# Mutating a nanobody against a bacterial YlxR domain protein

The starting design is a 118-residue nanobody that sits against a bacterial YlxR domain-containing protein, using its CDR loops and one face of its framework. All structures and changes in binding described here come from computation, and none has been measured in the laboratory.

Target sequence: MKHVPIRRCVSCRRTAPKHELLRFTRQRDPATGAWRVMLDPTQKLPGRGAYLCPRRECVQQAMKKRLLDKALRTAVPRELLEPLLMEGVEGQAFVSAKKQKHSNGG

Starting nanobody sequence: EVQLQESGGGLVQAGGSLRLSCAASGSISDFLIMGWYRQAPGKQREVVAVIFNNGVTNYVDSVKGRFTISRDNAKNTVYLQMNSLKPEDTAVYYCNVIHLNRGGFLEWGKGTLVTVSS

Predicted starting complex, target first:
């Protein structure tokens, strides 16, 4: 099996392959010079990221304890996380970089 | 850069209906999450409805059965159909988007005022 990068959830501290975790990163806003935090569902944005399990409990803890804010060293807008807390939302839908159409390997 | 423009707000009697639109300057097929939020005077902005790129929708309990979020990718527009309006629905309504591939920015519209008279 090829190497799979491993990352740690900021909330529960579980380690997992990075494609199983939500990735957040930050970039400078060129208009204001301030940091802008971004959800990175494809995990292709440059820079260091902070990772979070898609589980509701981990999202709640990260919001309550400002864990992403600490990891990214800037404020994280609550509206970036609130959709993940709505009842019936499957956080796994936001974890994935692969959009495969057809595979003959199957 | 994606710009968002809300429209469709106004004054309506309780029990009435309004349809809000949020037009995007770019393709919404690249958005992961599109949402409507509202802020009443003196209150914190709250989520109302969201629609995900896979078509899943969710609503805050106070609007379930009355409001419907939808999108039209060909028109680059997100809608909020609001039926059976109540005075407590009075607020400035904002749309937002989170991009899938272009930096995951949380982008906001400028808001549209909805006033529901009793």
């Amino acid at each position: 099996m090829k190497h799979v990068p491993i990352r740690r959830c900021v909330s529960c501290r579980r380690t997992a392959p990075k494609h199983e975790l939500l990735r957040f990163t930050r970039q400078r806003d060129p208009a204001t010079g301030a940091w802008r935090v971004m959800l990175d569902p494809t995990q292709k944005l440059p820079g260091r990221g902070a990772y979070l399990c898609p589980r509701r409990e981990c999202v709640q803890q990260a919001m309550k304890k400002r864990l992403l804010d600490k990891a990214l060293r800037t404020a994280v807008p609550r509206e970036l996380l609130e959709p993940l807390l709505m009842e019936g939302v499957e956080g796994q839908a936001f974890v994935s970089a692969k959009k495969q159409k057809h595979s003959n390997g199957g | 850069e994606v710009q968002l423009q809300e429209s469709g707000g106004g004054l309506v009697q309780a029990g009435g209906s309004l349809r809000l639109s949020c037009a995007a300057s770019g393709s919404i097929s690249d958005f992961l999450i599109m949402g409507w939020y509202r802020q009443a005077p003196g209150k914190q902005r709250e989520v109302v409805a969201v629609i995900f790129n896979n078509g899943v929708t969710n609503y805050v309990d106070s609007v379930k059965g009355r409001f419907t979020i939808s999108r039209d990718n060909a028109k680059n527009t997100v809608y909020l159909q609001m039926n059976s309006l109540k005075p407590e629905d009075t607020a400035v309504y904002y749309c937002n988007v989170i991009h899938l591939n272009r930096g995951g920015f949380l982008e906001w519209g400028k808001g549209t005022l909805v006033t529901v008279s009793s």

Residues are numbered sequentially along each chain, without an antibody numbering scheme. The nanobody's framework meets the beginning of a target helix: Y37, R45 and W108 gather around the target's E79, with R45 forming a salt bridge to it. The binder's V47, V50, F52 and N58 cover a largely nonpolar patch made of the target's P83, M86, V89 and F94, while L32 and I33 of CDR1 also touch F94. In CDR3, I98 rests on the target's L39 and L80, L100 on P41, F105 on R36 and M38, and L106 on P77, E79 and L80.

Every mutation is in the nanobody. Each mutant is built from, and compared with, the best design so far, called the current lead.

## 1. F105Q

The F105Q mutant is predicted to bind the target less tightly than the starting design. In CDR3, F105 lays its ring against the target's R36 and M38, whose long side chains suit a flat, nonpolar partner. Glutamine is polar and flexible, and probably replaces that surface poorly. The mutant cannot be placed on the target with confidence, however, so its contacts are unknown and this explanation is tentative. F105 stays.

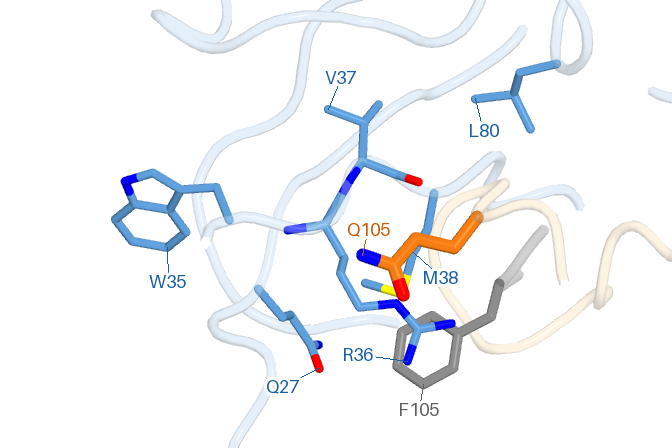
F105Q near the target's R36 and M38, with the mutant laid onto the earlier pose, the old side chain in gray, the new one in orange and target residues in blue. Only one of the repeated predictions is pictured each time, with dashes for its possible hydrogen bonds; only those that persist from model to model count as bonds in the text.

## 2. F52W and N101S

Predicted binding after F52W and N101S is stronger. In CDR2, F52 touches the target's V89 and F94, whereas the larger tryptophan covers V89 and A93. Position 101 in CDR3 only grazes the target with either side chain. Elsewhere, the backbone of the binder's V47 gains a hydrogen bond to E82, and F105 moves from R36 and M38 to E79 and L80.

A broader ring on a nonpolar patch is a plausible source of the gain, but the two mutations arrive together and neither can take the credit alone. Both are carried into the new lead.

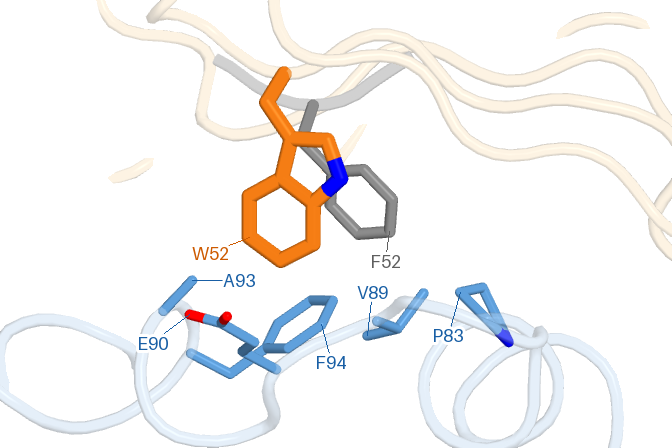
F52W among the target's V89, A93 and F94.

## 3. Y59I and G103V

Modelled engagement of the target wanes with Y59I and G103V. Position 59 in CDR2 just brushes the target's M86 before and after. In CDR3, G103 lies loosely beside M38, L39, P41 and L45, and valine settles more firmly against M38 and L45. Meanwhile, the neighbouring G104 loses its backbone hydrogen bond to the target's L39, and F105 leaves E79 and L80 for R36.

A branched side chain may restrict a loop that glycine leaves free to bend, although Y59I could also be responsible. Both mutations are dropped.

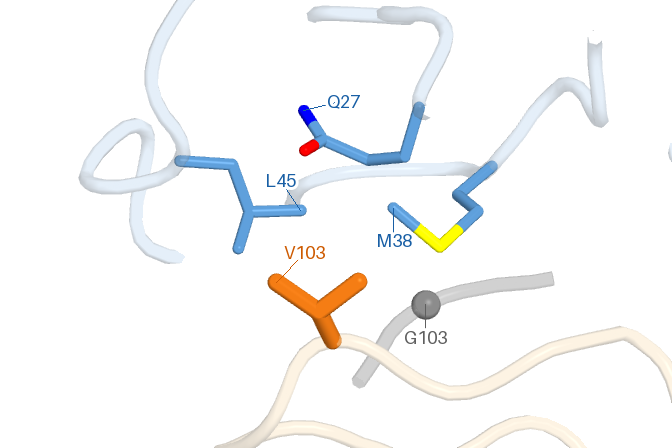
G103V beside the target's Q27, M38 and L45, with the old binder laid onto the new pose.

## 4. W52S

Taken alone, W52S is predicted to make the nanobody bind far less tightly than the current lead. W52 spans the target's V89 and A93, but the small, polar serine finds no lasting contact. The whole pose shifts, and the binder's L32 parts from P41 and its Q44 from R78. Losses this distant from the mutation suggest that the ring helps to seat the entire nanobody. W52 is retained.

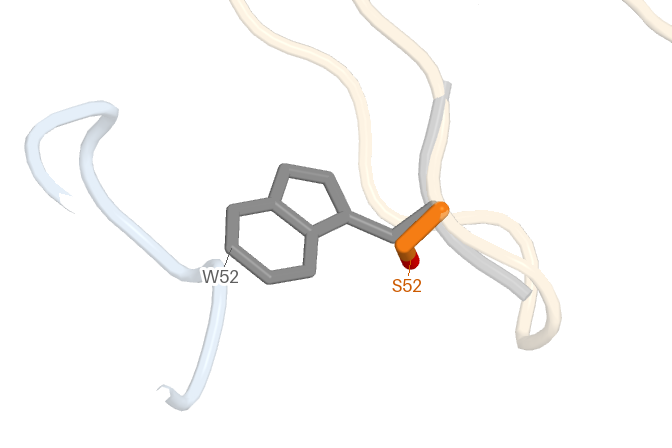
W52S, with the old binder laid onto the new pose and no target residue close enough to be drawn.

## 5. W52V and G103F

Computed binding after W52V and G103F is weaker. Valine at 52 still touches the target's V89 but no longer reaches A93, and the binder's N58 also comes away from V89. Phenylalanine at 103 merely skims M38 despite its size, and the backbone bond between the binder's G104 and the target's L39 is lost.

The result fits a need for a broad side chain at 52, a preference for glycine at 103, or both. This mutant cannot separate them, and the lead is unchanged.

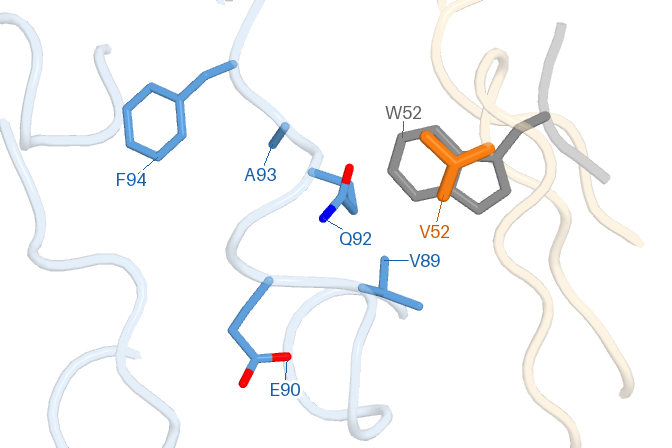
W52V facing the target's V89, A93 and F94.

## 6. N58W

Engagement of the target by the N58W mutant falls sharply in the prediction. In CDR2, N58 fits against the target's M86 and V89, while tryptophan holds only M86. The pose shifts, bringing W52 onto P83 and M86 but breaking the salt bridge between the binder's R45 and the target's E79. The binder's L32 and Q44 lose contacts as well.

There seems to be too little room here for a second large ring, even beside nonpolar target residues. N58 remains.

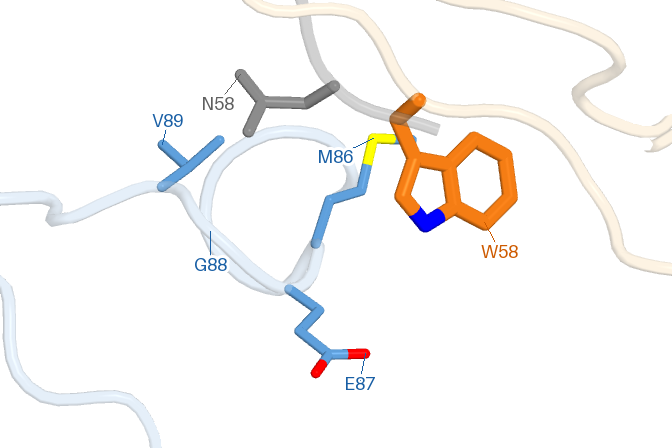
N58W next to the target's M86, E87 and V89.

## 7. L100W

The L100W mutant is predicted to bind less tightly than the current lead. L100 in CDR3 lightly touches the target's P41 and T42, and tryptophan presses on both. The pose shifts, costing the hydrogen bond from the binder's V47 to E82 and the contact of W52 with A93. The target's E87 gains a salt bridge to the binder's K64 but also lies near the like-charged D61.

Closer packing at one site is probably paid for by a poorer fit elsewhere. The mutation is discarded.

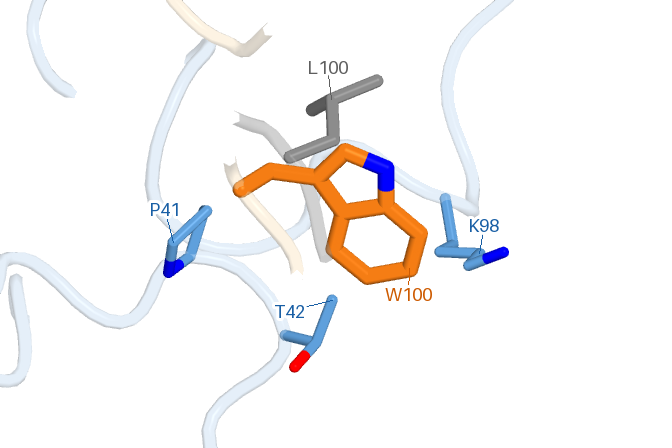
L100W against the target's P41 and T42.

## 8. G104I

Binding after G104I is expected to be weaker. G104 in CDR3 forms a backbone hydrogen bond with the target's L39. Isoleucine keeps that bond and adds nonpolar contacts with L39, P41 and F94, which looks favorable locally. However, the binder's R45 loses its salt bridge to E79, and F105 moves from E79 and L80 to R36 and M38.

The added bulk may disturb the fit enough to outweigh the new contacts. The lead keeps G104.

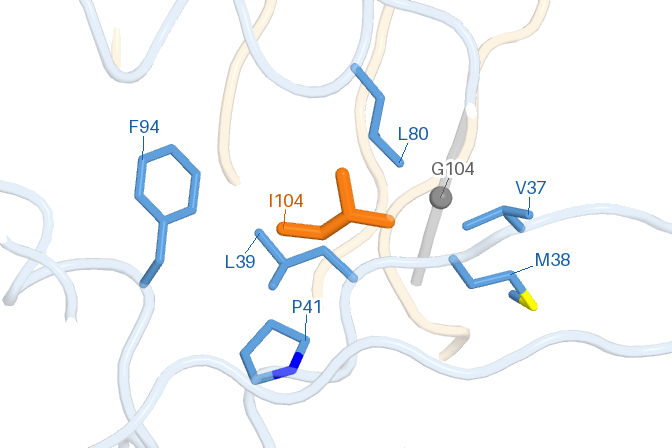
G104I among the target's L39, P41 and F94.

## 9. L106M

Predicted engagement of the target intensifies with L106M. In the current lead, L106 of CDR3 has no stable contact. Methionine lies against the target's E79 and L80, and its backbone forms a hydrogen bond to R36. F105 moves off E79 and L80 and onto R36, while G104 gives up its backbone bond to L39, which is evidently dispensable.

Methionine is unbranched and more flexible than leucine, which may let it reach the helix while the main chain sits near R36. L106M joins the lead.

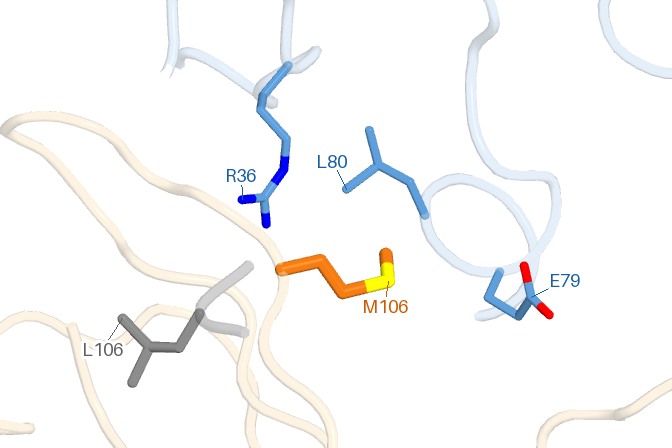
L106M with the target's R36, E79 and L80.

## 10. S101G

On its own, S101G is predicted to make the nanobody bind more tightly than the current lead. S101 has no consistent contact, and glycine only comes into light touch with the target's M38, L39, D40 and L45. The clearer changes involve neighbours in CDR3: L100 gains a contact with T42, and F105 with Q27.

Glycine has no side chain and permits backbone angles that other residues resist, so it probably helps the loop settle against the target. The mutation is carried forward.

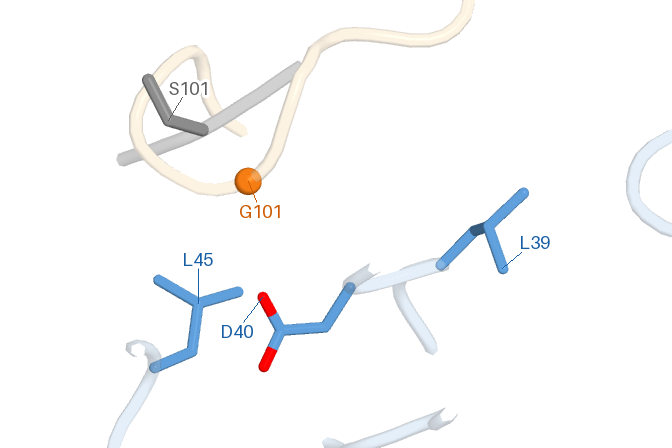
S101G near the target's L39, D40 and L45.

## 11. N53Y

Modelled binding after N53Y is weaker. N53 in CDR2 rests on the target's S96. Tyrosine instead lies along V95 and K99 and forms a hydrogen bond to the backbone of F94, while the binder's W52 gains a contact with P83. These changes look reasonable and do not explain the decline. N53 is kept.

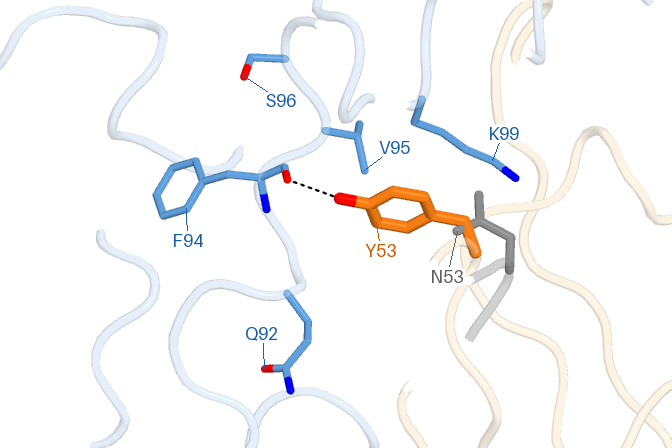
N53Y beside the target's F94, V95, S96 and K99.

## 12. L100H

Engagement of the target by the L100H mutant persists about unchanged in the prediction. In the current lead, L100 touches the target's P41, T42 and S96. Histidine keeps P41 and exchanges the others for A97 and Q100, and the binder's N54 picks up K99.

This partly polar site appears to accept a medium-sized side chain of either character, although the bulkier tryptophan fared worse. With no clear gain, the lead retains L100.

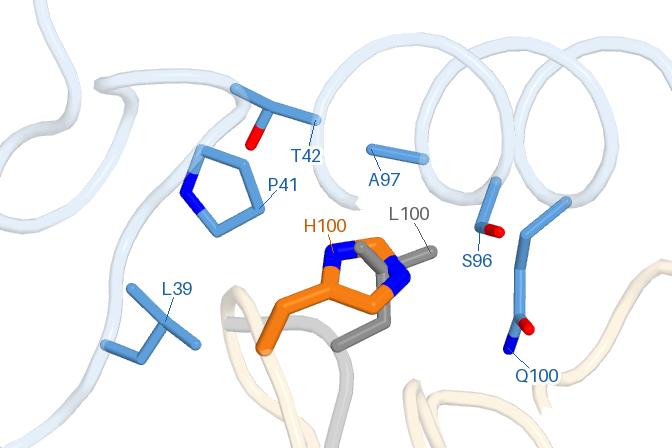
L100H among the target's P41, T42, A97 and Q100.

## 13. L32K

The L32K mutant is predicted to bind far less tightly than the current lead. L32 in CDR1 makes a leucine-to-leucine contact with the target's L39. In a shifted pose, lysine lies against L84 and E87 and forms a salt bridge with the latter. The binder's I33 loses P83, and L100 loses T42.

Burying a charge against nonpolar residues is costly, which may be why the nanobody moves. The new salt bridge does not compensate, and L32 stays.

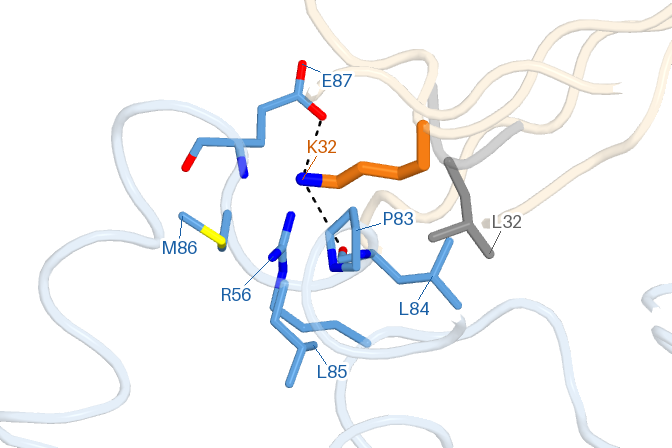
L32K near the target's L84 and E87, with the old binder laid onto the new pose.

## 14. L100F and F105L

Computed binding after L100F and F105L is much weaker. Phenylalanine at 100 keeps the target's P41 but trades T42 and S96 for A97. F105 spreads across Q27, D29, R36 and M38, whereas leucine reaches only R36. The adjacent M106 loses both its backbone bond to R36 and its contact with P77.

The smaller footprint at 105 is a likely contributor, but extra bulk at 100 may also matter. Neither mutation is adopted.

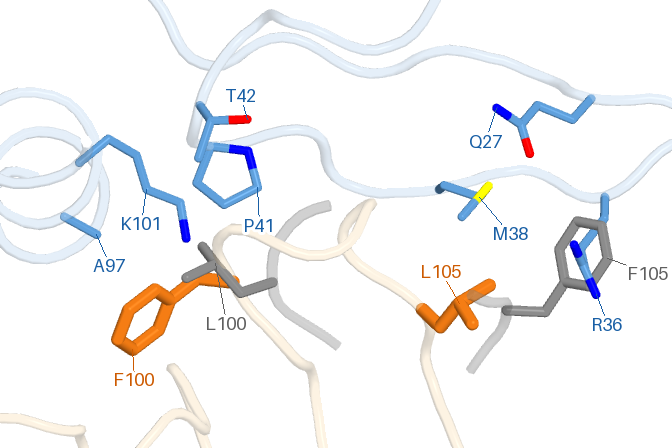
L100F and F105L with the target's P41, A97, R36 and M38.

## 15. G101V

Predicted engagement of the target wanes steeply with G101V. Glycine sits close to the target's M38, L39, D40 and L45, while valine grazes only M38 and L45. The losses extend beyond CDR3: the binder's V47 and N58 lose hydrogen bonds to E82 and the backbone of E87, respectively, and W52 leaves Q92.

Together with the gain from serine to glycine, this suggests that position 101 needs minimal bulk or an unusually free backbone. G101 remains.

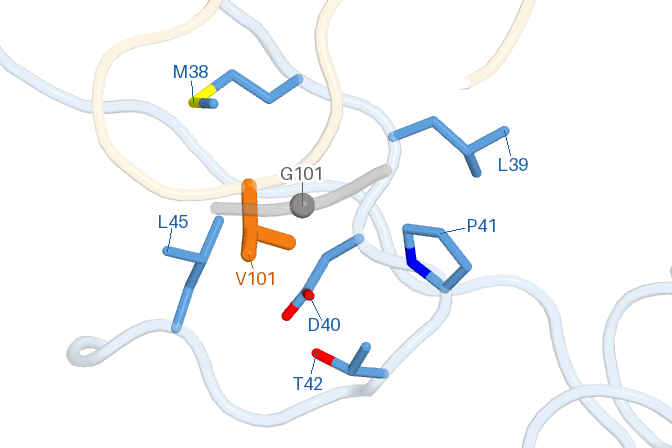
G101V alongside the target's M38, L39, D40 and L45.

## 16. F105D

Taken alone, F105D is expected to leave the nanobody binding far less tightly than the current lead. Aspartate forms a salt bridge with the target's R36 but abandons the ring's contacts with Q27, D29 and M38. The binder's M106 loses its backbone bond to R36, and L100 comes away from T42.

An exposed charge pair seems a poor substitute for a broad aromatic face, in line with the other replacements at 105. F105 is retained.

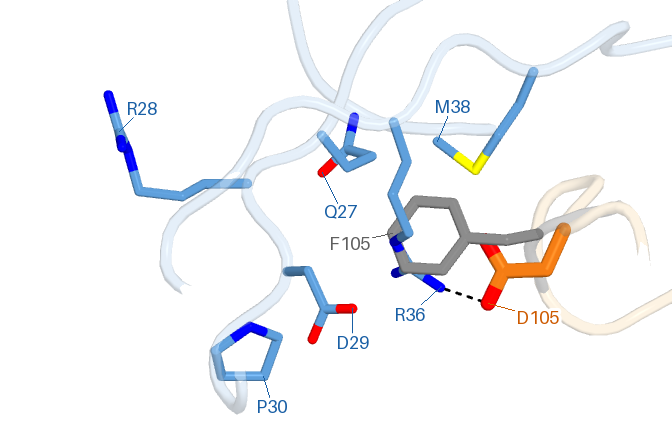
F105D facing the target's Q27, D29, R36 and M38.

## The final design

The best design overall is mutant 10, which differs from the start by F52W, N101G (by way of serine) and L106M. Its modelled interface is confident, and it is predicted to bind far better than the starting nanobody.

Final nanobody sequence: EVQLQESGGGLVQAGGSLRLSCAASGSISDFLIMGWYRQAPGKQREVVAVIWNNGVTNYVDSVKGRFTISRDNAKNTVYLQMNSLKPEDTAVYYCNVIHLGRGGFMEWGKGTLVTVSS

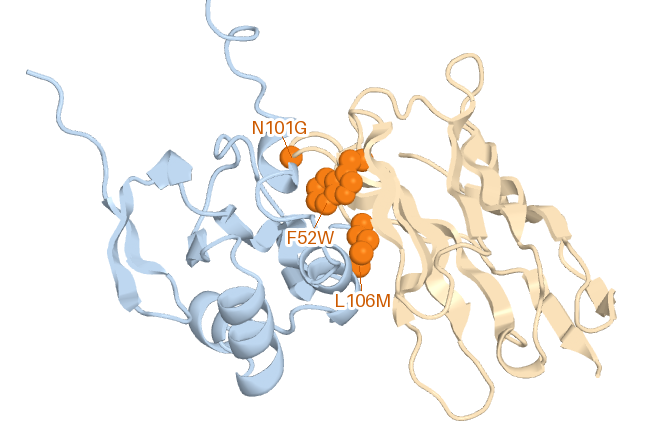
The whole final complex, with the target in pale blue, the binder in pale orange and the side chains that differ from the start as orange spheres.

## What this target wants from a binder

The predictions favor two aromatic anchors on the binder: tryptophan at 52, over the target's V89, Q92 and A93, and phenylalanine at 105, across Q27, D29, R36 and M38. They also favor a flexible methionine at 106 to reach P77, E79 and L80, a nonpolar leucine at 32 against L39, and a compact asparagine at 58 beside M86 and V89. The framework's Y37, R45 and W108 surround the target's E79 in the final model, although they are not themselves tested by mutation.

In CDR3, the models prefer glycine at 101 and 104, and possibly at 103, which is only changed alongside other mutations. Position 100 tolerates leucine or histidine. The changes to avoid are shrinking either anchor, adding bulk at 53, 58, 100 or the loop glycines, and exchanging packing at 32 or 105 for a salt bridge. Extra local contacts often accompany weaker predicted binding here, so each mutation is best judged by how the whole nanobody sits afterward.